Side-chain changes in a nanobody designed against the Thoeris protein ThsB

The target is the Thoeris protein ThsB TIR-like domain-containing protein from an unclassified Rhodococcus.

Target sequence: MTKTRVFVSFDYDYDLDLKNFLIGQSKNAGSPFEISDWSIKTASPGWKEEARRRIRASDVVAVICGTNTNTASGVAYELSLAQQEGINYFLLWGRSGQTCRKPSSAKTTDQIYRWTWDNLKALIGGSR

Starting nanobody, numbered sequentially along the chain: EVQLVESGGGLVQAGGSLRLSCVASGIDISNHVMAWYRQPPGNERDWVATIQDDLTAYADSVKGRFTVSRDNAKNTLYLQMNSLEPEDTATYYCWDSYNRIWGQGTLVTVSS

Modelled complex:
């Protein structure tokens, strides 16, 4: 049984807690996935090249949508890379009870899925 | 006034149990990402556990021994700590990610 490798795209300025939350969940017993990498702070030189390497090394991109994700240019770039490279991705509603926003590069048809364990396992497995 | 107040800390022998509470006032925390952190004496504040809805995540050092939960009717977050070890000695803090506020903390001392 091989775990799915997940790249976590998230708003580095506002949603670091949600990235850590997903990493913690990946360590649950019976988890079908492992977090292989995550978003790079866009202030770093060469961050775009590094993001490409990390996304190419992953099986799927999990995009955590928080309240400011529509303005997170790093997330928008990472999602556009997944689209260009043909890497599967899904969007998670990061903060229950708040209005969460899609990255600007999301397609109008991309849905933001509720963050439940059952949904997360299905999304990792390719269900939409 | 928005406030988080922790309680339930104290002195306990190794192998023992404690239940910490964090009561929120002035805000409804039922849909928030909430967390417990701890600060051992002379050390940095470390993440312990996080909850949103019915999802939880734990630091490796506490997994299987600690359980985070909440009671939405009481607007209260809990941390059940079992099989306590001296290394669990710390001030435990409640964190509300939505408002980005901390409680004042409750001291847990685990004697050998």
């Amino acid at each position: 049984m091989t775990k799915t490798r997940v790249f976590v795209s998230f708003d580095y300025d506002y949603d670091l807690d949600l990235k850590n939350f997903l990493i913690g969940q990946s360590k649950n017993a019976g988890s079908p996935f492992e977090i292989s990498d995550w978003s790079i702070k866009t202030a770093s030189p060469g961050w775009k090249e590094e993001a490409r390497r990390r996304i190419r090394a992953s099986d799927v991109v999990a995009v955590i949508c928080g309240t400011n994700t529509n303005t997170a240019s790093g997330v928008a770039y990472e999602l556009s890379l997944a689209q260009q490279e043909g890497i599967n991705y899904f969007l998670l509603w990061g903060r229950s009870g708040q209005t969460c926003r899609k990255p600007s590069s999301a397609k109008t048809t991309d849905q933001i899925y509720r963050w439940t364990w059952d949904n997360l396992k299905a999304l990792i497995g390719g269900s939409r | 006034e928005v406030q988080l107040v922790e309680s339930g800390g104290g002195l306990v022998q190794a192998g023992g149990s404690l239940r910490l509470s964090c009561v929120a006032s002035g805000i409804d925390i039922s849909n928030h990402v909430m967390a417990w952190y701890r600060q051992p004496p002379g050390n940095e504040r470390d993440w312990v556990a996080t909850i949103q809805d019915d999802l939880t995540a734990y630091a490796d050092s506490v997994k299987g021994r600690f359980t985070v939960s909440r009671d939405n009717a009481k607007n209260t977050l809990y941390l059940q700590m079992n099989s306590l070890e001296p290394e669990d000695t710390a001030t435990y803090y409640c964190w509300d990610s939505y408002n980005r506020i901390w409680g004042q903390g409750t001291l847990v001392t685990v004697s050998s």

All structures and binding outcomes here are computed, and none comes from measurement.

With L55I and A57S in CDR2, the binder is expected to bind far less tightly than the starting design, which remains the baseline. Binder Leu55 lies against target Phe21, Gln25, Trp115, Thr116 and Trp117, and Ala57 against target Phe21 and Gly24. The variant has no reliable pose. Altered branching or an added hydroxyl may disturb this largely nonpolar patch.

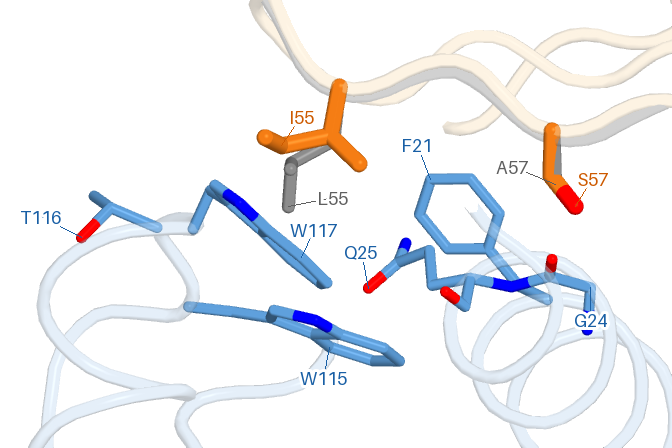
L55I and A57S laid onto the earlier pose near target Phe21, Gly24 and Trp115, with old side chains gray, new ones orange and target residues blue. These views use one predicted model apiece and draw its polar contacts as dashes; the text goes by what most predictions agree on, which may be fewer bonds.

If the binder takes on N31L in CDR1, its engagement with the target will likely be severely impaired. Asn31 rests on target Gly97, and no convincing complex forms with leucine. The exposed backbone of this target loop may prefer a polar neighbor.

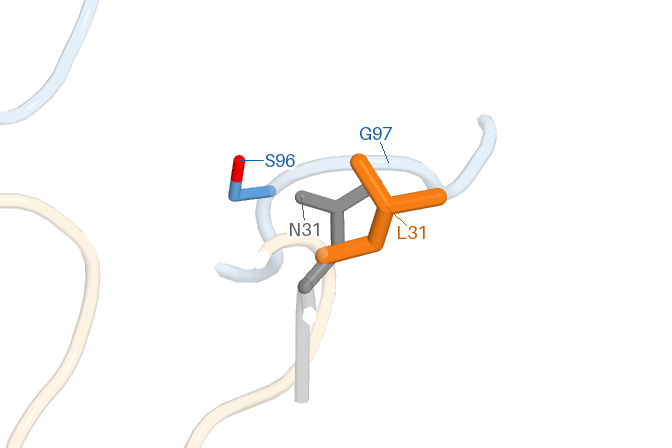
N31L beside target Ser96 and Gly97.

The binder with D28I in CDR1 and Y98N in CDR3 is predicted to outbind the baseline by a wide margin, and both changes are carried forward. Position 28 makes no lasting target contact with either side chain. Tyr98 packs against target Gln98, while the smaller Asn98 also contacts target Arg95 and forms a backbone hydrogen bond to Gln98.

Elsewhere, binder Val33 reaches target Arg95, Ala57 reaches target Gln25, and the Thr56 backbone bonds to target Asn28, although Asp53 loses its hydrogen bond to target Ser96. Asparagine may let the binder settle closer, but this step cannot separate the two changes.

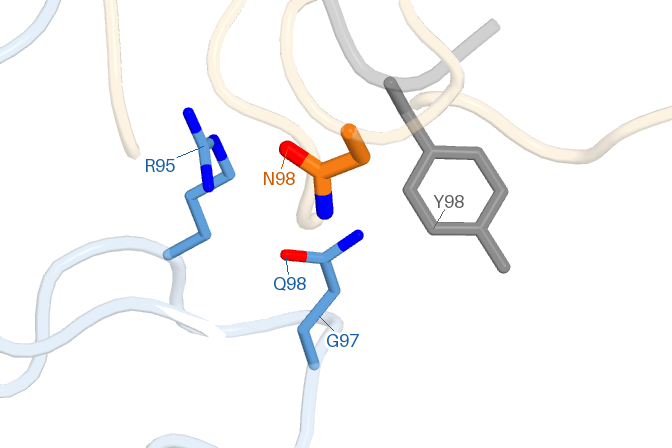
Y98N beside target Arg95, Gly97 and Gln98.

The V33D and N98A variant looks, in prediction, like a much worse binder than the baseline. Val33 in CDR1 contacts target Leu18 and Arg95, and Asn98 contacts target Arg95 and Gln98. The variant's placement is uncertain. Aspartate would put a charge against leucine and alanine removes an amide, so either could be responsible.

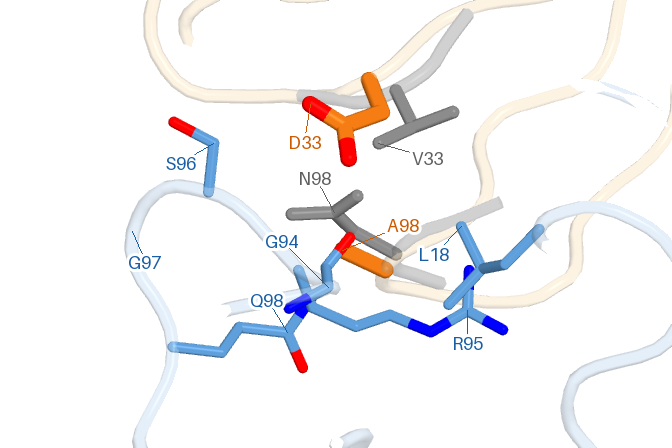
V33D and N98A near target Leu18, Arg95 and Gln98.

With D53N in CDR2 and R100Y in CDR3, the binder is expected to bind much less tightly. Asn53 forms a hydrogen bond to target Ser96, which Asp53 only grazes. Tyr100 keeps the bond from Arg100 to the target Tyr14 backbone and removes a like charge near target Arg95, but no longer packs against Tyr14.

Binder Gln52 and Ser97 gain hydrogen bonds. However, the backbone bonds from binder Asn31 to target Gly97 and from Thr56 to target Asn28 disappear, as does the Val33 contact with target Arg95. These losses may outweigh the local gains.

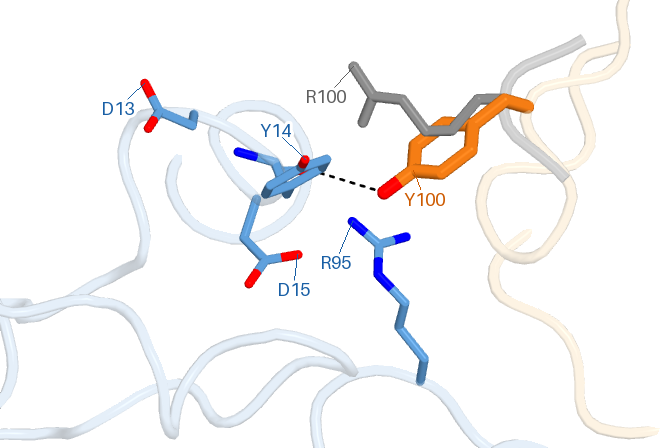
R100Y near target Asp13, Tyr14, Asp15 and Arg95.

If the binder takes on I51L in CDR2 and R100W, its engagement will likely be greatly weakened. Ile51 brushes target Phe21, whereas Leu51 has no stable contact. The pose shifts, and Trp100 lies against target Trp115 instead of Tyr14. The links from binder Val33, Thr56 and Ala57 to target Arg95, Asn28 and Gln25, respectively, are lost, and the new aromatic contact apparently does not compensate.

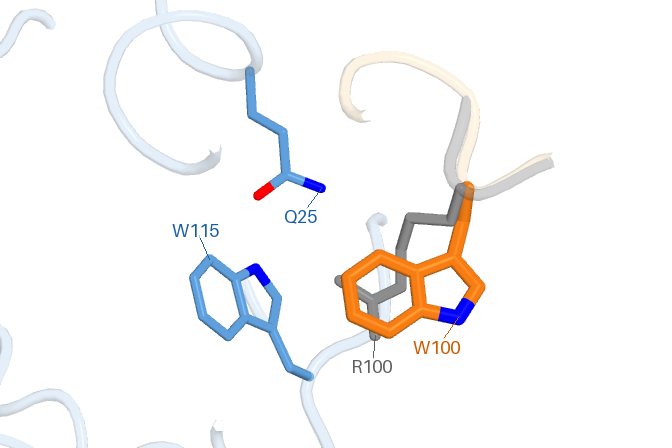
R100W near target Gln25 and Trp115, with the old binder laid onto the new pose.

The binder with T50V in CDR2 is predicted to fall far short of the baseline. Thr50 packs against target Phe21, and valine yields no dependable pose. Valine is similar in size and should suit an aromatic neighbor, so the contacts do not explain this result.

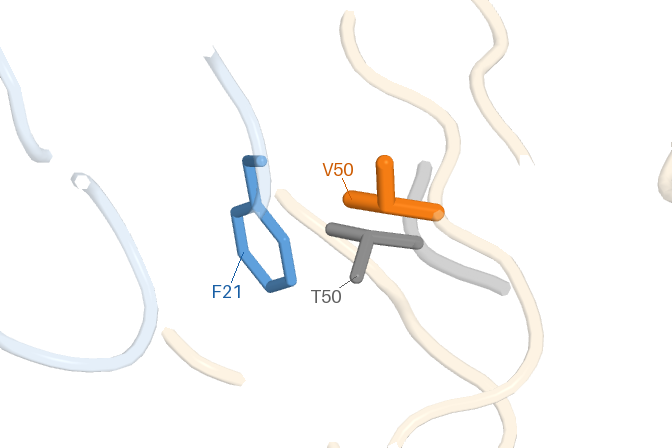
T50V beside target Phe21.

The Q52A and A57S variant is modelled as a much worse binder than the baseline. Gln52 in CDR2 lies against target Phe21 and hydrogen-bonds to the backbone of target Gly94 and Ser96, bonds that an alanine side chain cannot make. Ser57 adds a hydroxyl beside target Phe21, Gly24 and Gln25. No clear pose emerges, and either change could be the cause.

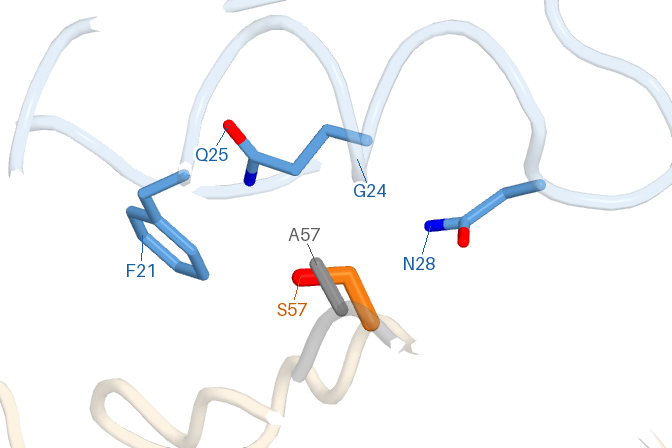
A57S near target Phe21, Gly24, Gln25 and Asn28.

With T56M and A57Q, the binder is expected to bind far less tightly. Thr56 bonds to target Asn28 through its backbone, and Ala57 sits against the target helix at Gly24. The variant finds no settled position, perhaps because longer side chains prevent this close approach.

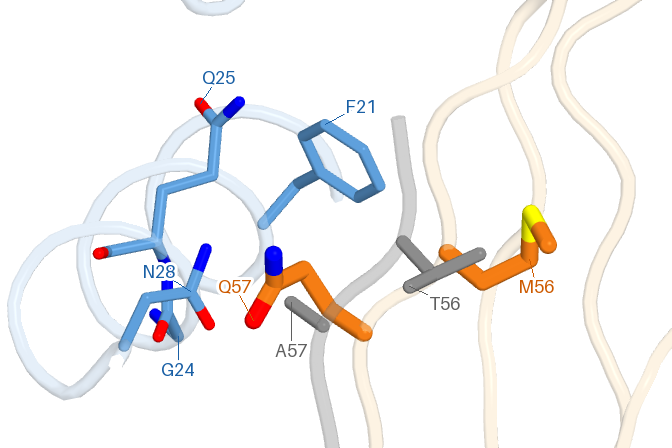
A57Q and T56M near target Phe21, Gly24, Gln25 and Asn28.

If the binder takes on D53M and R100P, its engagement will likely be badly impaired. Asp53 has only a marginal contact with target Ser96, while Arg100 both packs against and hydrogen-bonds to target Tyr14. The complex is no longer reliably modelled. Proline lacks a hydrogen-bond donor and may distort CDR3, although methionine may also contribute.

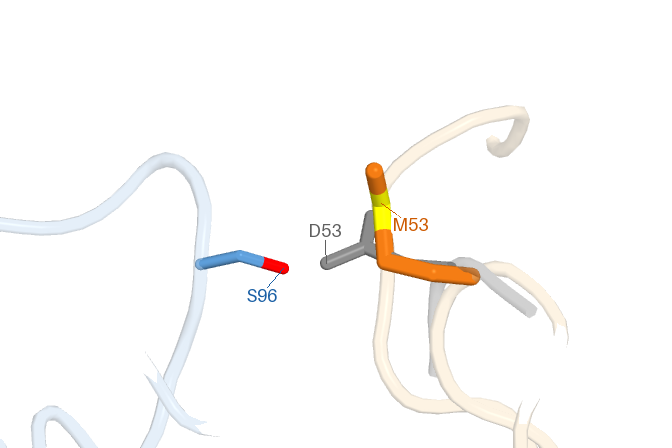
D53M beside target Ser96.

The binder with V33D and L55V is predicted to underperform the baseline by a large margin and has no well-defined pose. Aspartate again replaces a nonpolar contact with target Leu18. Valine is shorter than Leu55 and may fail to span target Phe21, Gln25, Trp115 and Trp117.

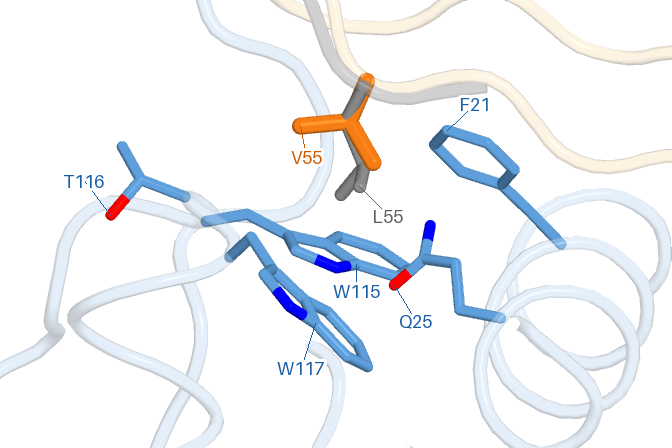
L55V laid onto the earlier pose near target Phe21, Gln25, Trp115 and Trp117.

The A57Y and N98D variant looks like a far worse binder in the models, which cannot place it with confidence. Tyrosine probably crowds the target helix where Ala57 fits. Aspartate might be expected to pair with target Arg95, which Asn98 contacts, but any such benefit is not evident in this combination.

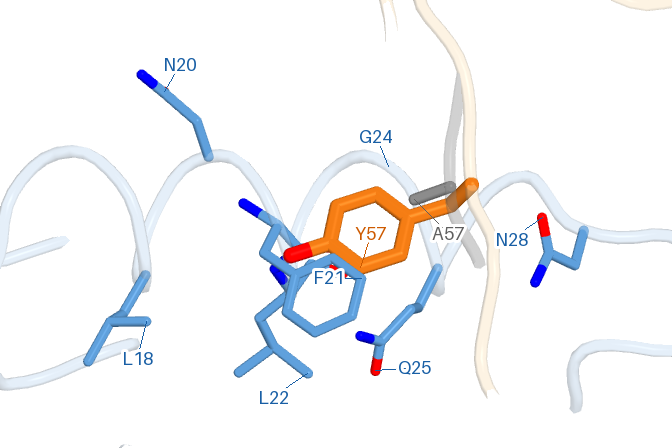
A57Y laid onto the earlier pose near target Phe21, Gly24, Gln25 and Asn28.

With S97V in CDR3, the binder is expected to bind much less tightly. Ser97 hydrogen-bonds to target Asp17 and Arg95, and the variant gives no credible pose. The likely reason is that valine removes the hydroxyl and places a nonpolar group between charged residues.

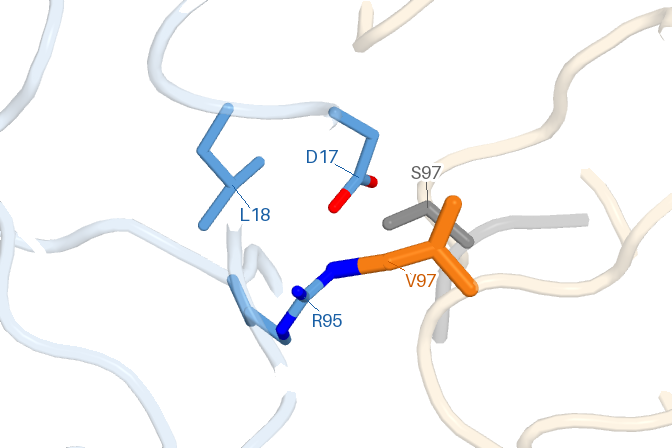
S97V near target Asp17, Leu18 and Arg95.

If the binder takes on A57L, its engagement will likely be sharply reduced. The snug Ala57 contact with target Phe21, Gly24 and Gln25 gives way to an uncertain pose. This single change suggests that there is little room over Gly24, consistent with the steps containing serine, glutamine or tyrosine here.

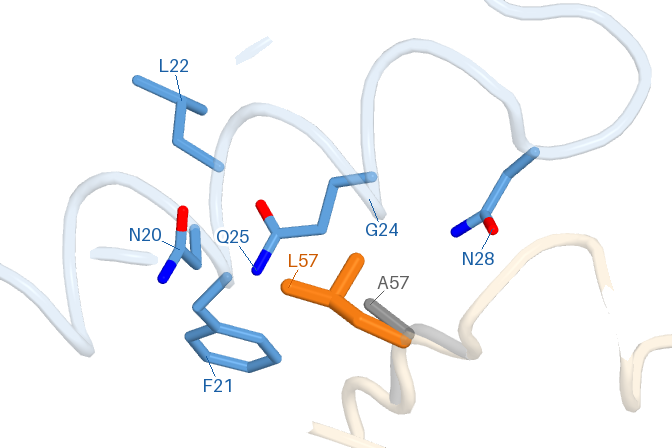
A57L laid onto the earlier pose near target Phe21, Gly24 and Gln25.

The binder with D53L and S97A is predicted to underperform the baseline. Leu53 packs against target Ser96 and Arg114, making more contact than Asp53, but Ala97 only skims target Asp17 and Arg95, to which serine bonds. Binder Ala57 also loses contact with target Gln25, Asn98 loses its packing on target Arg95, and Arg100 loses its bond to target Tyr14. The pattern fits a need for the serine hydroxyl, though neither change is isolated.

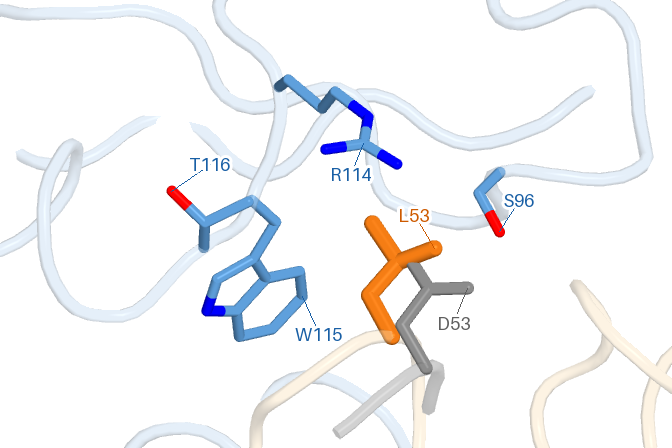
D53L near target Ser96, Arg114, Trp115 and Thr116.

The T50F variant looks, in prediction, like a better binder and becomes the baseline. Thr50 contacts only target Phe21, whereas Phe50 covers target Asp17, Asn20 and Phe21. Binder Val33 gains contact with target Phe21, framework Trp47 meets target Asn20, and Asp53 recovers its bond to target Ser96.

In exchange, binder Asn31 loses a backbone bond to target Ser96, Val33 leaves target Arg95, and Leu55 leaves target Gln25. Given the valine result, the gain probably reflects the ring's reach and shape rather than hydrophobicity alone.

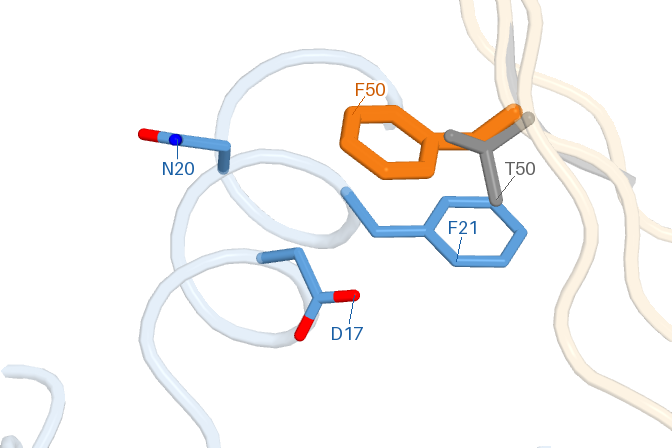
T50F beside target Asp17, Asn20 and Phe21.

With L55F and T56V, the binder is expected to bind far less tightly, and no trustworthy pose is found. Leu55 fits among target Phe21, Trp115, Thr116 and Trp117, while Thr56 now only lightly touches target Phe21, Gln25 and Asn28. A rigid ring may not fit the leucine site, but an effect of valine cannot be excluded.

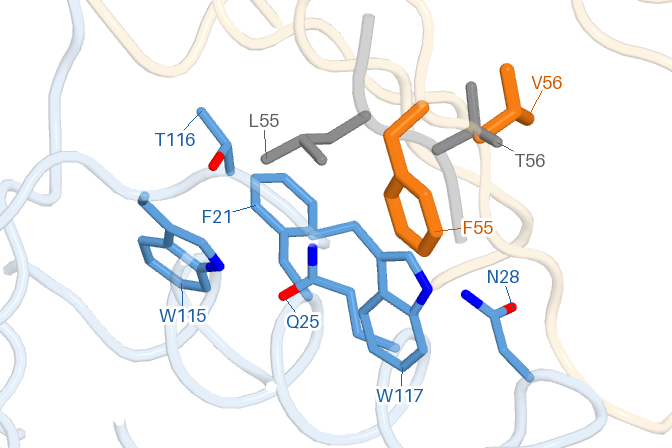
L55F and T56V near target Phe21, Asn28, Trp115 and Trp117.

The best design overall carries D28I, T50F and Y98N. It has a confidently modelled interface and is predicted to bind far better than the starting nanobody.

Final sequence: EVQLVESGGGLVQAGGSLRLSCVASGIIISNHVMAWYRQPPGNERDWVAFIQDDLTAYADSVKGRFTVSRDNAKNTLYLQMNSLEPEDTATYYCWDSNNRIWGQGTLVTVSS

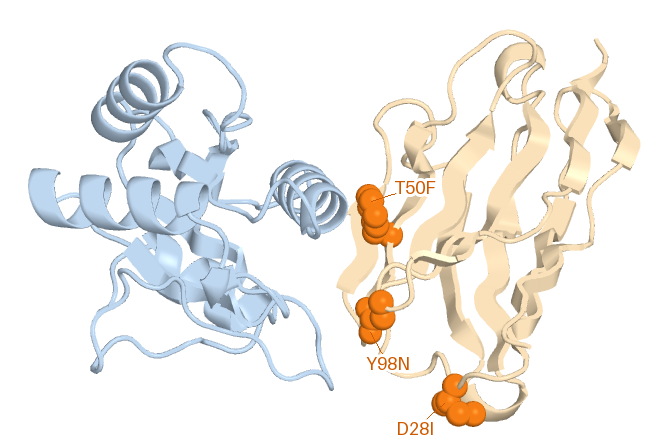
The final complex, with the target pale blue, the binder pale orange and side chains that differ from the start as orange spheres.

The predictions favor a binder that surrounds target Phe21 with closely fitted side chains: valine at 33, phenylalanine at 50, leucine at 55 reaching to target Trp115 and Trp117, and a small alanine at 57 over target Gly24. Around this core they favor polar partners. Binder Gln52 and Asp53 bond to the target's Gly94 to Ser96 stretch, Asn31 rests on target Gly97, Ser97 bridges target Asp17 and Arg95, Asn98 bonds to target Arg95, and Arg100 bonds to the target Tyr14 backbone. Binder Trp95 adds a bond to target Asp17, and framework Asp60 forms a salt bridge with target Lys27.

Single changes argue against leucine at binder positions 31 and 57 and valine at 50 and 97. Paired changes argue, less directly, against a charge at 33, reshaping Leu55, and replacing Gln52 or Arg100. Added nonpolar contact is favored where the target helix has room for it, and disfavored where it crowds that helix or displaces hydrogen bonds.